Q: The target is a YcfA family protein, possibly one domain of it, and the binder is a nanobody. Both chains are numbered sequentially from their first residue as shown.
Target: MTKLPNLSGHELARALRRLGYEEDHRTGSHIILRQAASPHRRLTVPDHKEIAKGTLRAVIRQAGLTVEELLGLLE
Starting binder: QVQLQESGGGLVQPGGSLRLSCAASGTTSRGFLMGWYRQAPGKERELVASIGSRGGIAYAESVEGRFTISRDNVKNTLYLQMNSLKPEDTAMYYCRDIITGSWGQGTQVTVSS

The predicted pose of the binder on its target:
């Protein structure tokens, strides 16, 4: 129902920092984020000016969020 | 503004259990992303557990397996079931709406023999 936003990798990483995700390292054109809290989820975020919608949806799912929750973190 | 009211704290013996509650009102339609935090004397406030709408649950390593975060979407209430309590769990426990950044006033948990 809720439409996915247009986001850069930097913007997505910034939003996820509010859940305790920190940049762990980079590999190629991707930012690897690690959650400080257990279970220490790792997320792979493309370092692009605009993340493909399929990839964004996958990251949101891996983080255990709804699109609505991600939108709240961006405000 | 979201309003948060914690309850359920108290004095308990080591090995005991407590259930904390946090009633939320004014929550927006942007989802339900909340957490419990604690602050022991002389320490910084730390995340204990968080929960999102789609089961994005995280726990501090020190409480994993002993504490369970849950919620009641009908009552807009966040819970923290705390089992096998240890003296090091003694702290002021705070409920937080992670999206708005709002905090409750806290409820004290003291684990002492």
């Amino acid at each position: 129902m809720t439409k996915l936003p247009n986001l850069s990798g930097h913007e997505l990483a910034r939003a996820l920092r509010r859940l305790g995700y920190e940049e762990d390292h980079r590999t190629g054109s991707h930012i690897i984020l690690r959650q400080a809290a257990s279970p220490h989820r790792r997320l792979t975020v493309p370092d692009h000016k605009e993340i493909a919608k399929g990839t964004l949806r996958a990251v949101i799912r891996q983080a255990g969020l709804t699109v609505e929750e991600l939108l709240g973190l961006l405000e | 503004q979201v309003q948060l009211q914690e309850s359920g704290g108290g004095l308990v013996q080591p090995g005991g259990s407590l259930r904390l509650s946090c009633a939320a009102s004014g929550t927006t339609s942007r989802g339900f992303l909340m957490g419990w935090y604690r602050q022991a004397p002389g320490k910084e406030r730390e995340l204990v557990a968080s929960i999102g709408s789609r089961g994005g649950i995280a726990y501090a390593e020190s409480v994993e397996g002993r504490f369970t975060i849950s919620r009641d979407n009908v009552k807009n209430t966040l819970y923290l079931q705390m089992n096998s309590l240890k003296p090091e769990d003694t702290a002021m426990y705070y409920c937080r709406d992670i999206i708005t950044g709002s905090w409750g006033q806290g409820t004290q948990v003291t684990v002492s023999s």
Every structure and every outcome discussed here is computed; none of it has been measured in an assay.

Q: Start with S53→A + G55→K, two swaps in the binder's CDR2 loop. How would you characterise the binding outcome?

A: Impaired binding, by prediction, relative to the starting design. The model finds no trustworthy placement for either residue, before or after, so there are no contacts to explain the drop. The swaps trade a small polar side chain for a methyl group and put a long positive charge where there was no side chain, but which one hurts can't be separated. The starting design remains the running best.

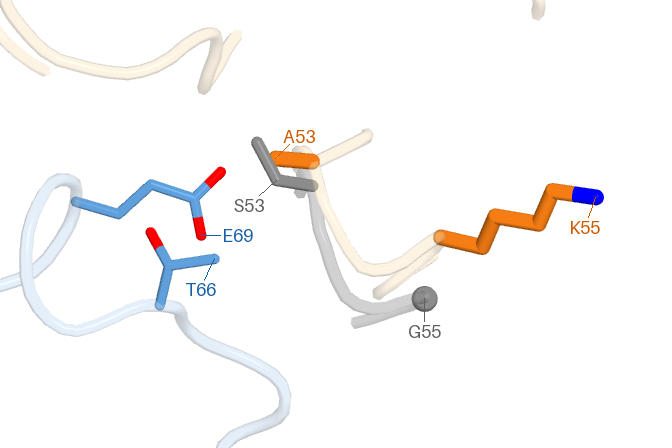
S53→A + G55→K in close-up, with the old side chains in gray, the new ones in orange and the target's T66 and E69 in blue. In every panel, a dashed line is a polar contact in that particular model; the text counts only contacts that most of the models share.

Q: Next, L33→F in CDR1. What does it do to binding?

A: It is predicted to weaken binding against the running best, still the starting design. Again neither version of residue 33 is placed with confidence, so the contacts are silent. Both side chains are nonpolar, which means greasiness alone doesn't separate them; the bulkier, flat aromatic ring may simply fit less well. Leucine stays.

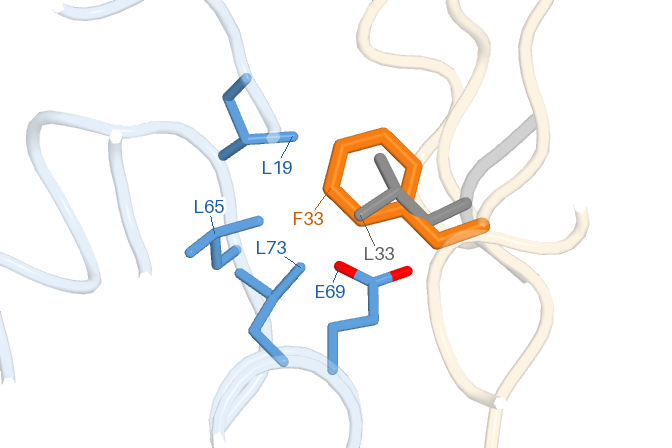
L33→F in close-up, with the target's L19, L65, E69 and L73.

Q: Now G56→A in CDR2. Would you keep this variant or drop it?

A: Keep it; predicted binding improves. Glycine 56 has no reliable placement beforehand, while alanine 56 sits at the edge of the interface, only just within reach of the target's R41. That is too slight a contact to account for the gain. One possibility is that alanine, less flexible than glycine, steadies the loop. A56 joins the running best.

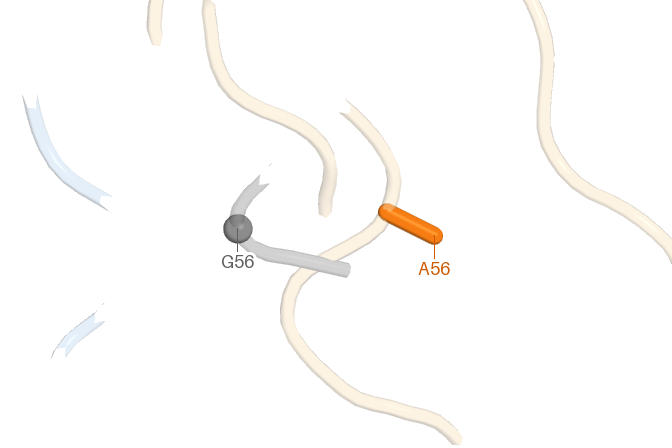
G56→A in close-up, with the old binder laid onto the new pose and no target residue near enough to be drawn.

Q: R54→K, also in CDR2, keeps the positive charge. Does this variant enhance binding to the target?

A: No, it is predicted to reduce binding greatly. In the running best, R54's side chain hydrogen-bonds to the backbone of the target's L65 and lies against L65 and T66. With lysine, that residue no longer has a confident placement. Since the charge is the same, charge alone evidently isn't enough; arginine's larger head group, with more ways to hydrogen-bond, probably matters. R54 stays.

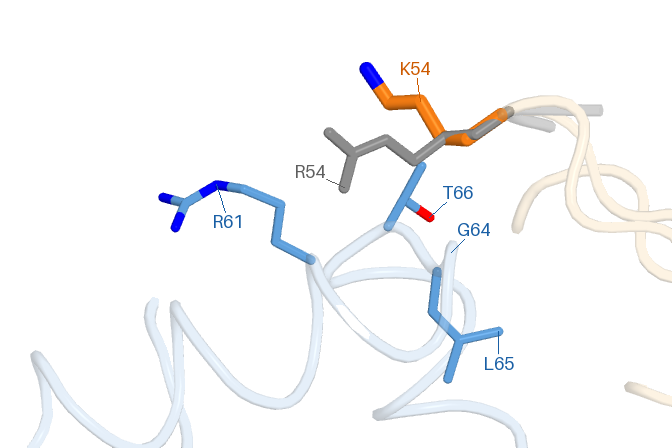
R54→K in close-up, with the target's R61, G64, L65 and T66.

Q: Classify the effect of Y59→F, at the far end of CDR2, on binding: increased, decreased or unchanged?

A: Increased, according to the prediction. The swap removes tyrosine's hydroxyl and keeps the ring. The one contact listed, a hydrogen bond between the backbone of residue 59 and the backbone of the target's S38, is present both before and after, so the contacts don't explain the improvement. F59 joins A56 in the running best.

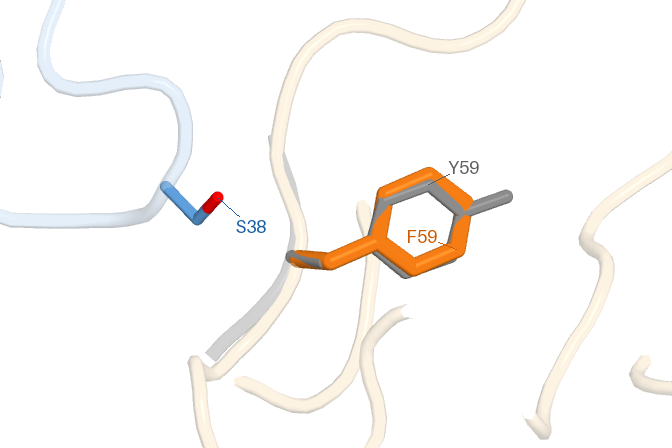
Y59→F in close-up, with the target's S38.

Q: I57→A trims a CDR2 side chain to a methyl. How would you characterise the outcome?

A: Severely impaired binding, as predicted. Residue 57 bonds through its backbone to the target's R41, and that bond survives the swap. What disappears is elsewhere: the binder's R30, in CDR1, no longer rests against the target's L71 and E75. The binder's E64 gains a contact with the target's S38, evidently without making up the difference. Losing isoleucine's bulk may let the binder settle differently, though that is only an inference. I57 stays.

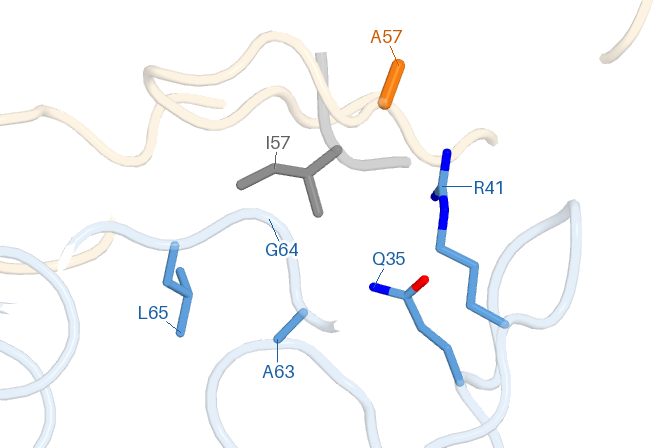
I57→A in close-up, with the target's Q35, R41, A63, G64 and L65.

Q: A58→G + I98→H changes CDR2 and CDR3 together. What does the pair do to binding?

A: It is predicted to weaken binding greatly. Beforehand, A58 lightly brushes the target's Q35, A37, S38 and P39, and I98 forms a backbone hydrogen bond to the target's R18. Afterwards neither residue is placed with confidence. Histidine is more polar than isoleucine and glycine is more flexible than alanine, so either could contribute, but the pair doesn't show which. Both originals stay.

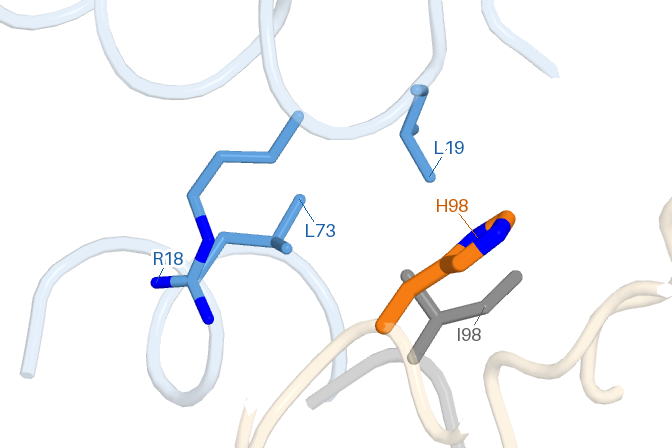
I98→H in close-up, with the target's R18, L19 and L73.

Q: R30→H, in CDR1. Keep this variant or drop it?

A: Either way; predicted binding barely shifts. R30 packs against the target's L71, G72 and E75 and forms a salt bridge with E75. H30 still packs against G72 and E75, and hydrogen-bonds to E75 instead. Keeping a polar partner for that acid plausibly offsets the lost salt bridge. With no clear gain, the running best keeps R30.

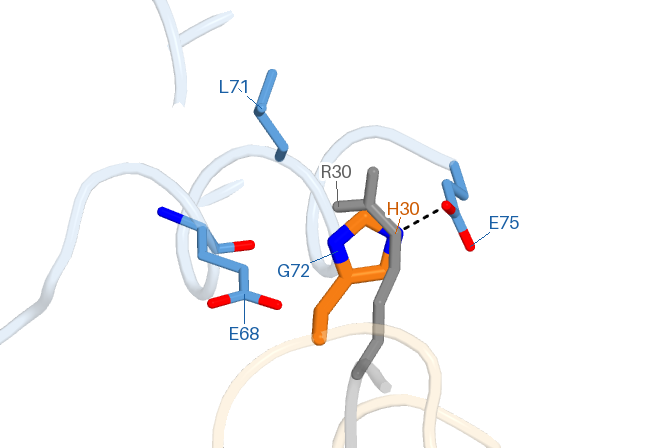
R30→H in close-up, with the target's E68, L71, G72 and E75.

Q: The same R30→H, now as R30→H + L33→I + G101→E, spanning CDR1 and CDR3. Does the variant enhance binding?

A: Yes, it is predicted to enhance binding. H30 makes the same exchange at E75 as before. At position 33, leucine packs on the target's L19, L65 and L73, while isoleucine packs on L19, E69 and L73. G101 touches nothing steadily, whereas E101 forms a salt bridge with the target's R18, a natural match of opposite charges. R30→H alone made little difference, so the gain probably depends on the other swaps or on the combination. All three are carried forward.

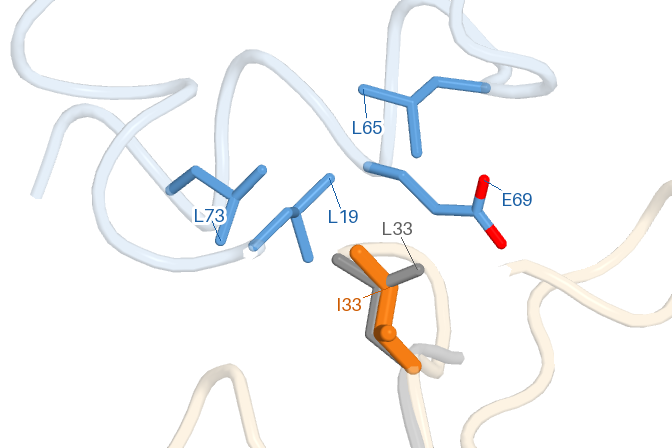
L33→I in close-up, with the target's L19, L65, E69 and L73.

Q: Classify G31→R + S53→N, one swap in CDR1 and one in CDR2: increased, decreased or unchanged binding?

A: About unchanged, by prediction. Residue 31 has no steady contact with the target in either form. S53 reaches the target's E69 through both its backbone and its side chain; N53 keeps only the backbone bond. Meanwhile the binder's I99 picks up packing on the target's L73, which may help balance the loss. The running best keeps G31 and S53.

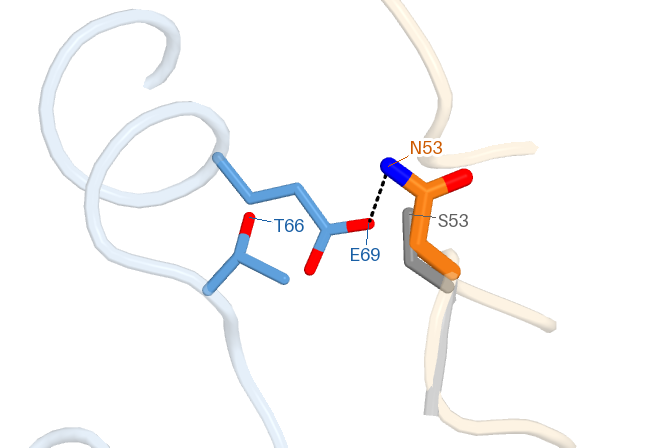
S53→N in close-up, with the target's T66 and E69.

Q: I33→E + I57→K + F59→Q puts polar or charged side chains at three positions. How would you characterise the outcome?

A: Badly impaired binding, as predicted. Before the swaps, I33 packs on the target's L19, E69 and L73, I57 makes backbone hydrogen bonds to Q35 and R41, and F59 pairs with S38 backbone to backbone. Afterwards none of the three has a confident placement. A negative charge at 33 would suit neither the greasy leucines nor the acidic E69, a likely contributor, but the trio can't be untangled. All three originals stay.

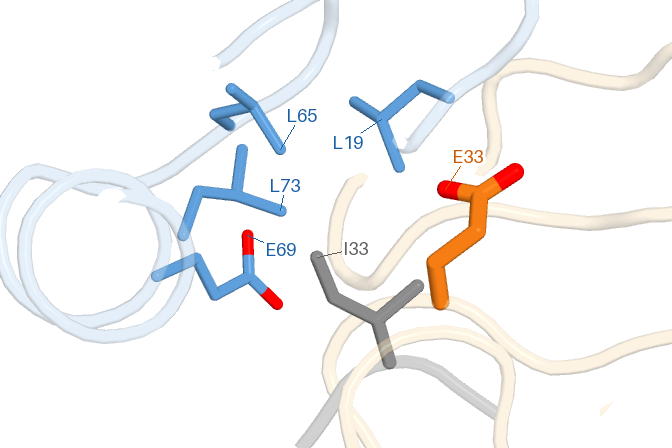
I33→E in close-up, with the target's L19, L65, E69 and L73.

Q: G52→T + I57→A, both in CDR2. What does this pair do to binding?

A: It is predicted to strengthen binding. G52 only grazes the target's E69, while T52's side chain hydrogen-bonds to the backbone of G64 and packs on G64 and L65. A57 keeps the backbone bond to R41 but loses the one to Q35. Elsewhere, the binder's H30 gains a bond to the backbone of E68, I98 packs on L19 and I99 on E69. I57→A alone was strongly unfavorable in an earlier background, so T52 may compensate, or the other changes since then may matter. Both swaps are carried forward.

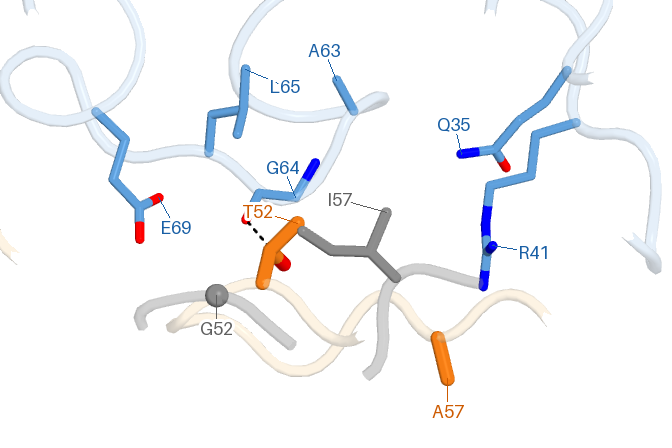
G52→T + I57→A in close-up, with the target's Q35, R41, A63, G64, L65 and E69.

Q: T52→A + R54→T + E101→A: would you keep this variant or drop it?

A: Drop it; predicted binding suffers. A52 loses the threonine's hydrogen bond to G64 and keeps only faint contact with the target. T54 does bond to the backbone of G64 and packs on G64 and L65, in place of R54's packing on G64 and T66, and A56 now touches G64. A101, however, has no charge to pair with the target's R18. The lost polar contacts probably outweigh the new ones, though no single swap can be blamed. T52, R54 and E101 stay.

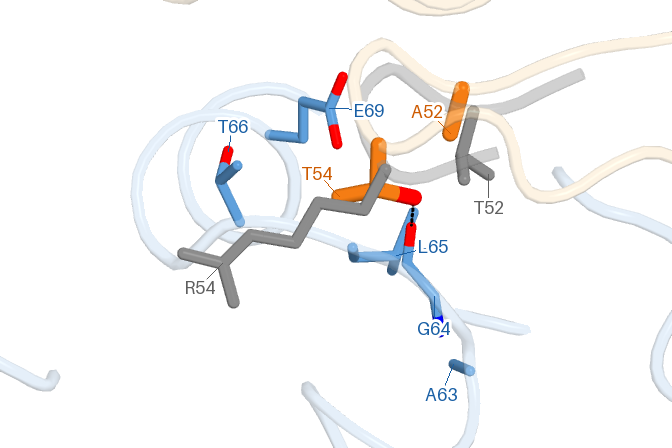
T52→A + R54→T in close-up, with the target's A63, G64, L65, T66 and E69.

Q: F32→N, in CDR1, replaces an aromatic ring with a small polar side chain. Does it enhance binding?

A: No, predicted binding is essentially unaltered. Either residue merely skims the target's E69, so there is little there to gain or lose. Nearby, I33 adds packing on L65 while I98 gives up its packing on L19. The running best keeps F32.

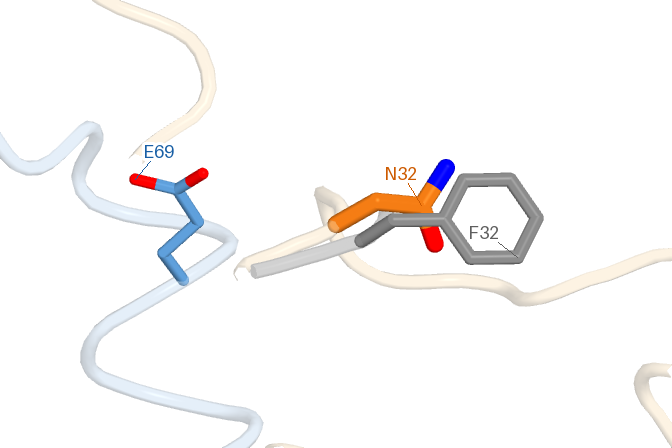
F32→N in close-up, with the target's E69.

Q: Classify F59→M, in CDR2: increased, decreased or unchanged?

A: Roughly unchanged, the prediction says. The backbone-to-backbone hydrogen bond with the target's S38 holds with either side chain. Methionine is also nonpolar, and this spot seems not to need the ring. F59 stays.

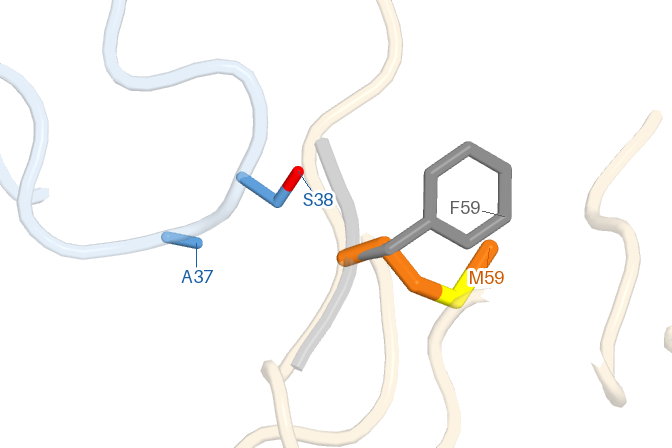
F59→M in close-up, with the target's A37 and S38.

Q: And F59→Y, which restores the starting residue. How would you characterise the outcome?

A: Nearly unchanged binding, by prediction. The backbone bond to S38 is there once more with both residues. The opposite swap looked favorable in an earlier background, so that benefit doesn't show up as a clear loss here, and the contacts don't say why. F59 stays.

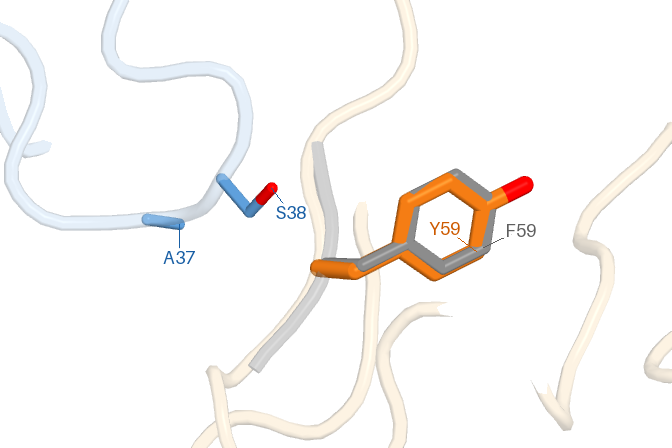
F59→Y in close-up, with the target's A37 and S38.

Q: Which design finishes as the best?

A: The one carrying R30→H, L33→I, G52→T, G56→A, I57→A, Y59→F and G101→E, predicted to be far better than the start, with a confidently modelled interface.
Final binder: QVQLQESGGGLVQPGGSLRLSCAASGTTSHGFIMGWYRQAPGKERELVASITSRGAAAFAESVEGRFTISRDNVKNTLYLQMNSLKPEDTAMYYCRDIITESWGQGTQVTVSS

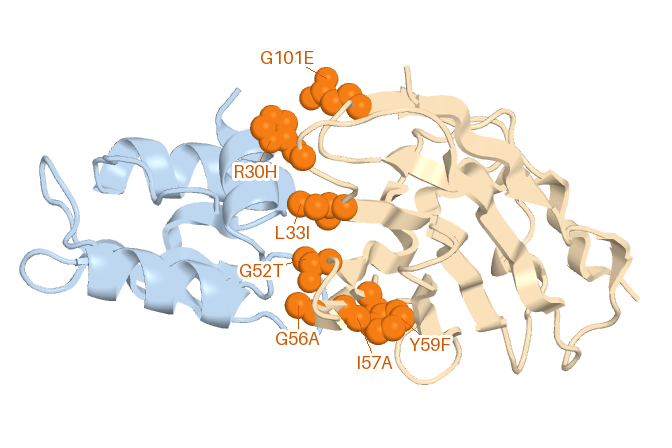
The whole final complex, with the target in pale blue, the binder in pale orange and the side chains that differ from the start as orange spheres.

Q: So what does this target want from a binder?

A: The predictions favor a compact aliphatic side chain at 33, against L19, E69 and L73; phenylalanine did worse, and glutamate was part of a far worse trio. They favor arginine at 54, where lysine alone was very costly. Threonine at 52 and glutamate at 101 look useful, for G64 and R18 respectively, though both were tested only alongside other swaps.

At 30, arginine and histidine serve about equally beside E75. Positions 53, 57 and 59 bond through their backbones to E69, R41 and S38. Position 59 accepts phenylalanine, tyrosine or methionine, while alanine at 57 depends on its background. In CDR3, isoleucines 98 and 99 bond through their backbones to R18 and also pack on the target; histidine at 98 appeared only in a poor pair, and 99 was never varied.

What to avoid, on these predictions, is a negative charge among the leucines near E69, giving up R54, or judging a swap by its charge alone.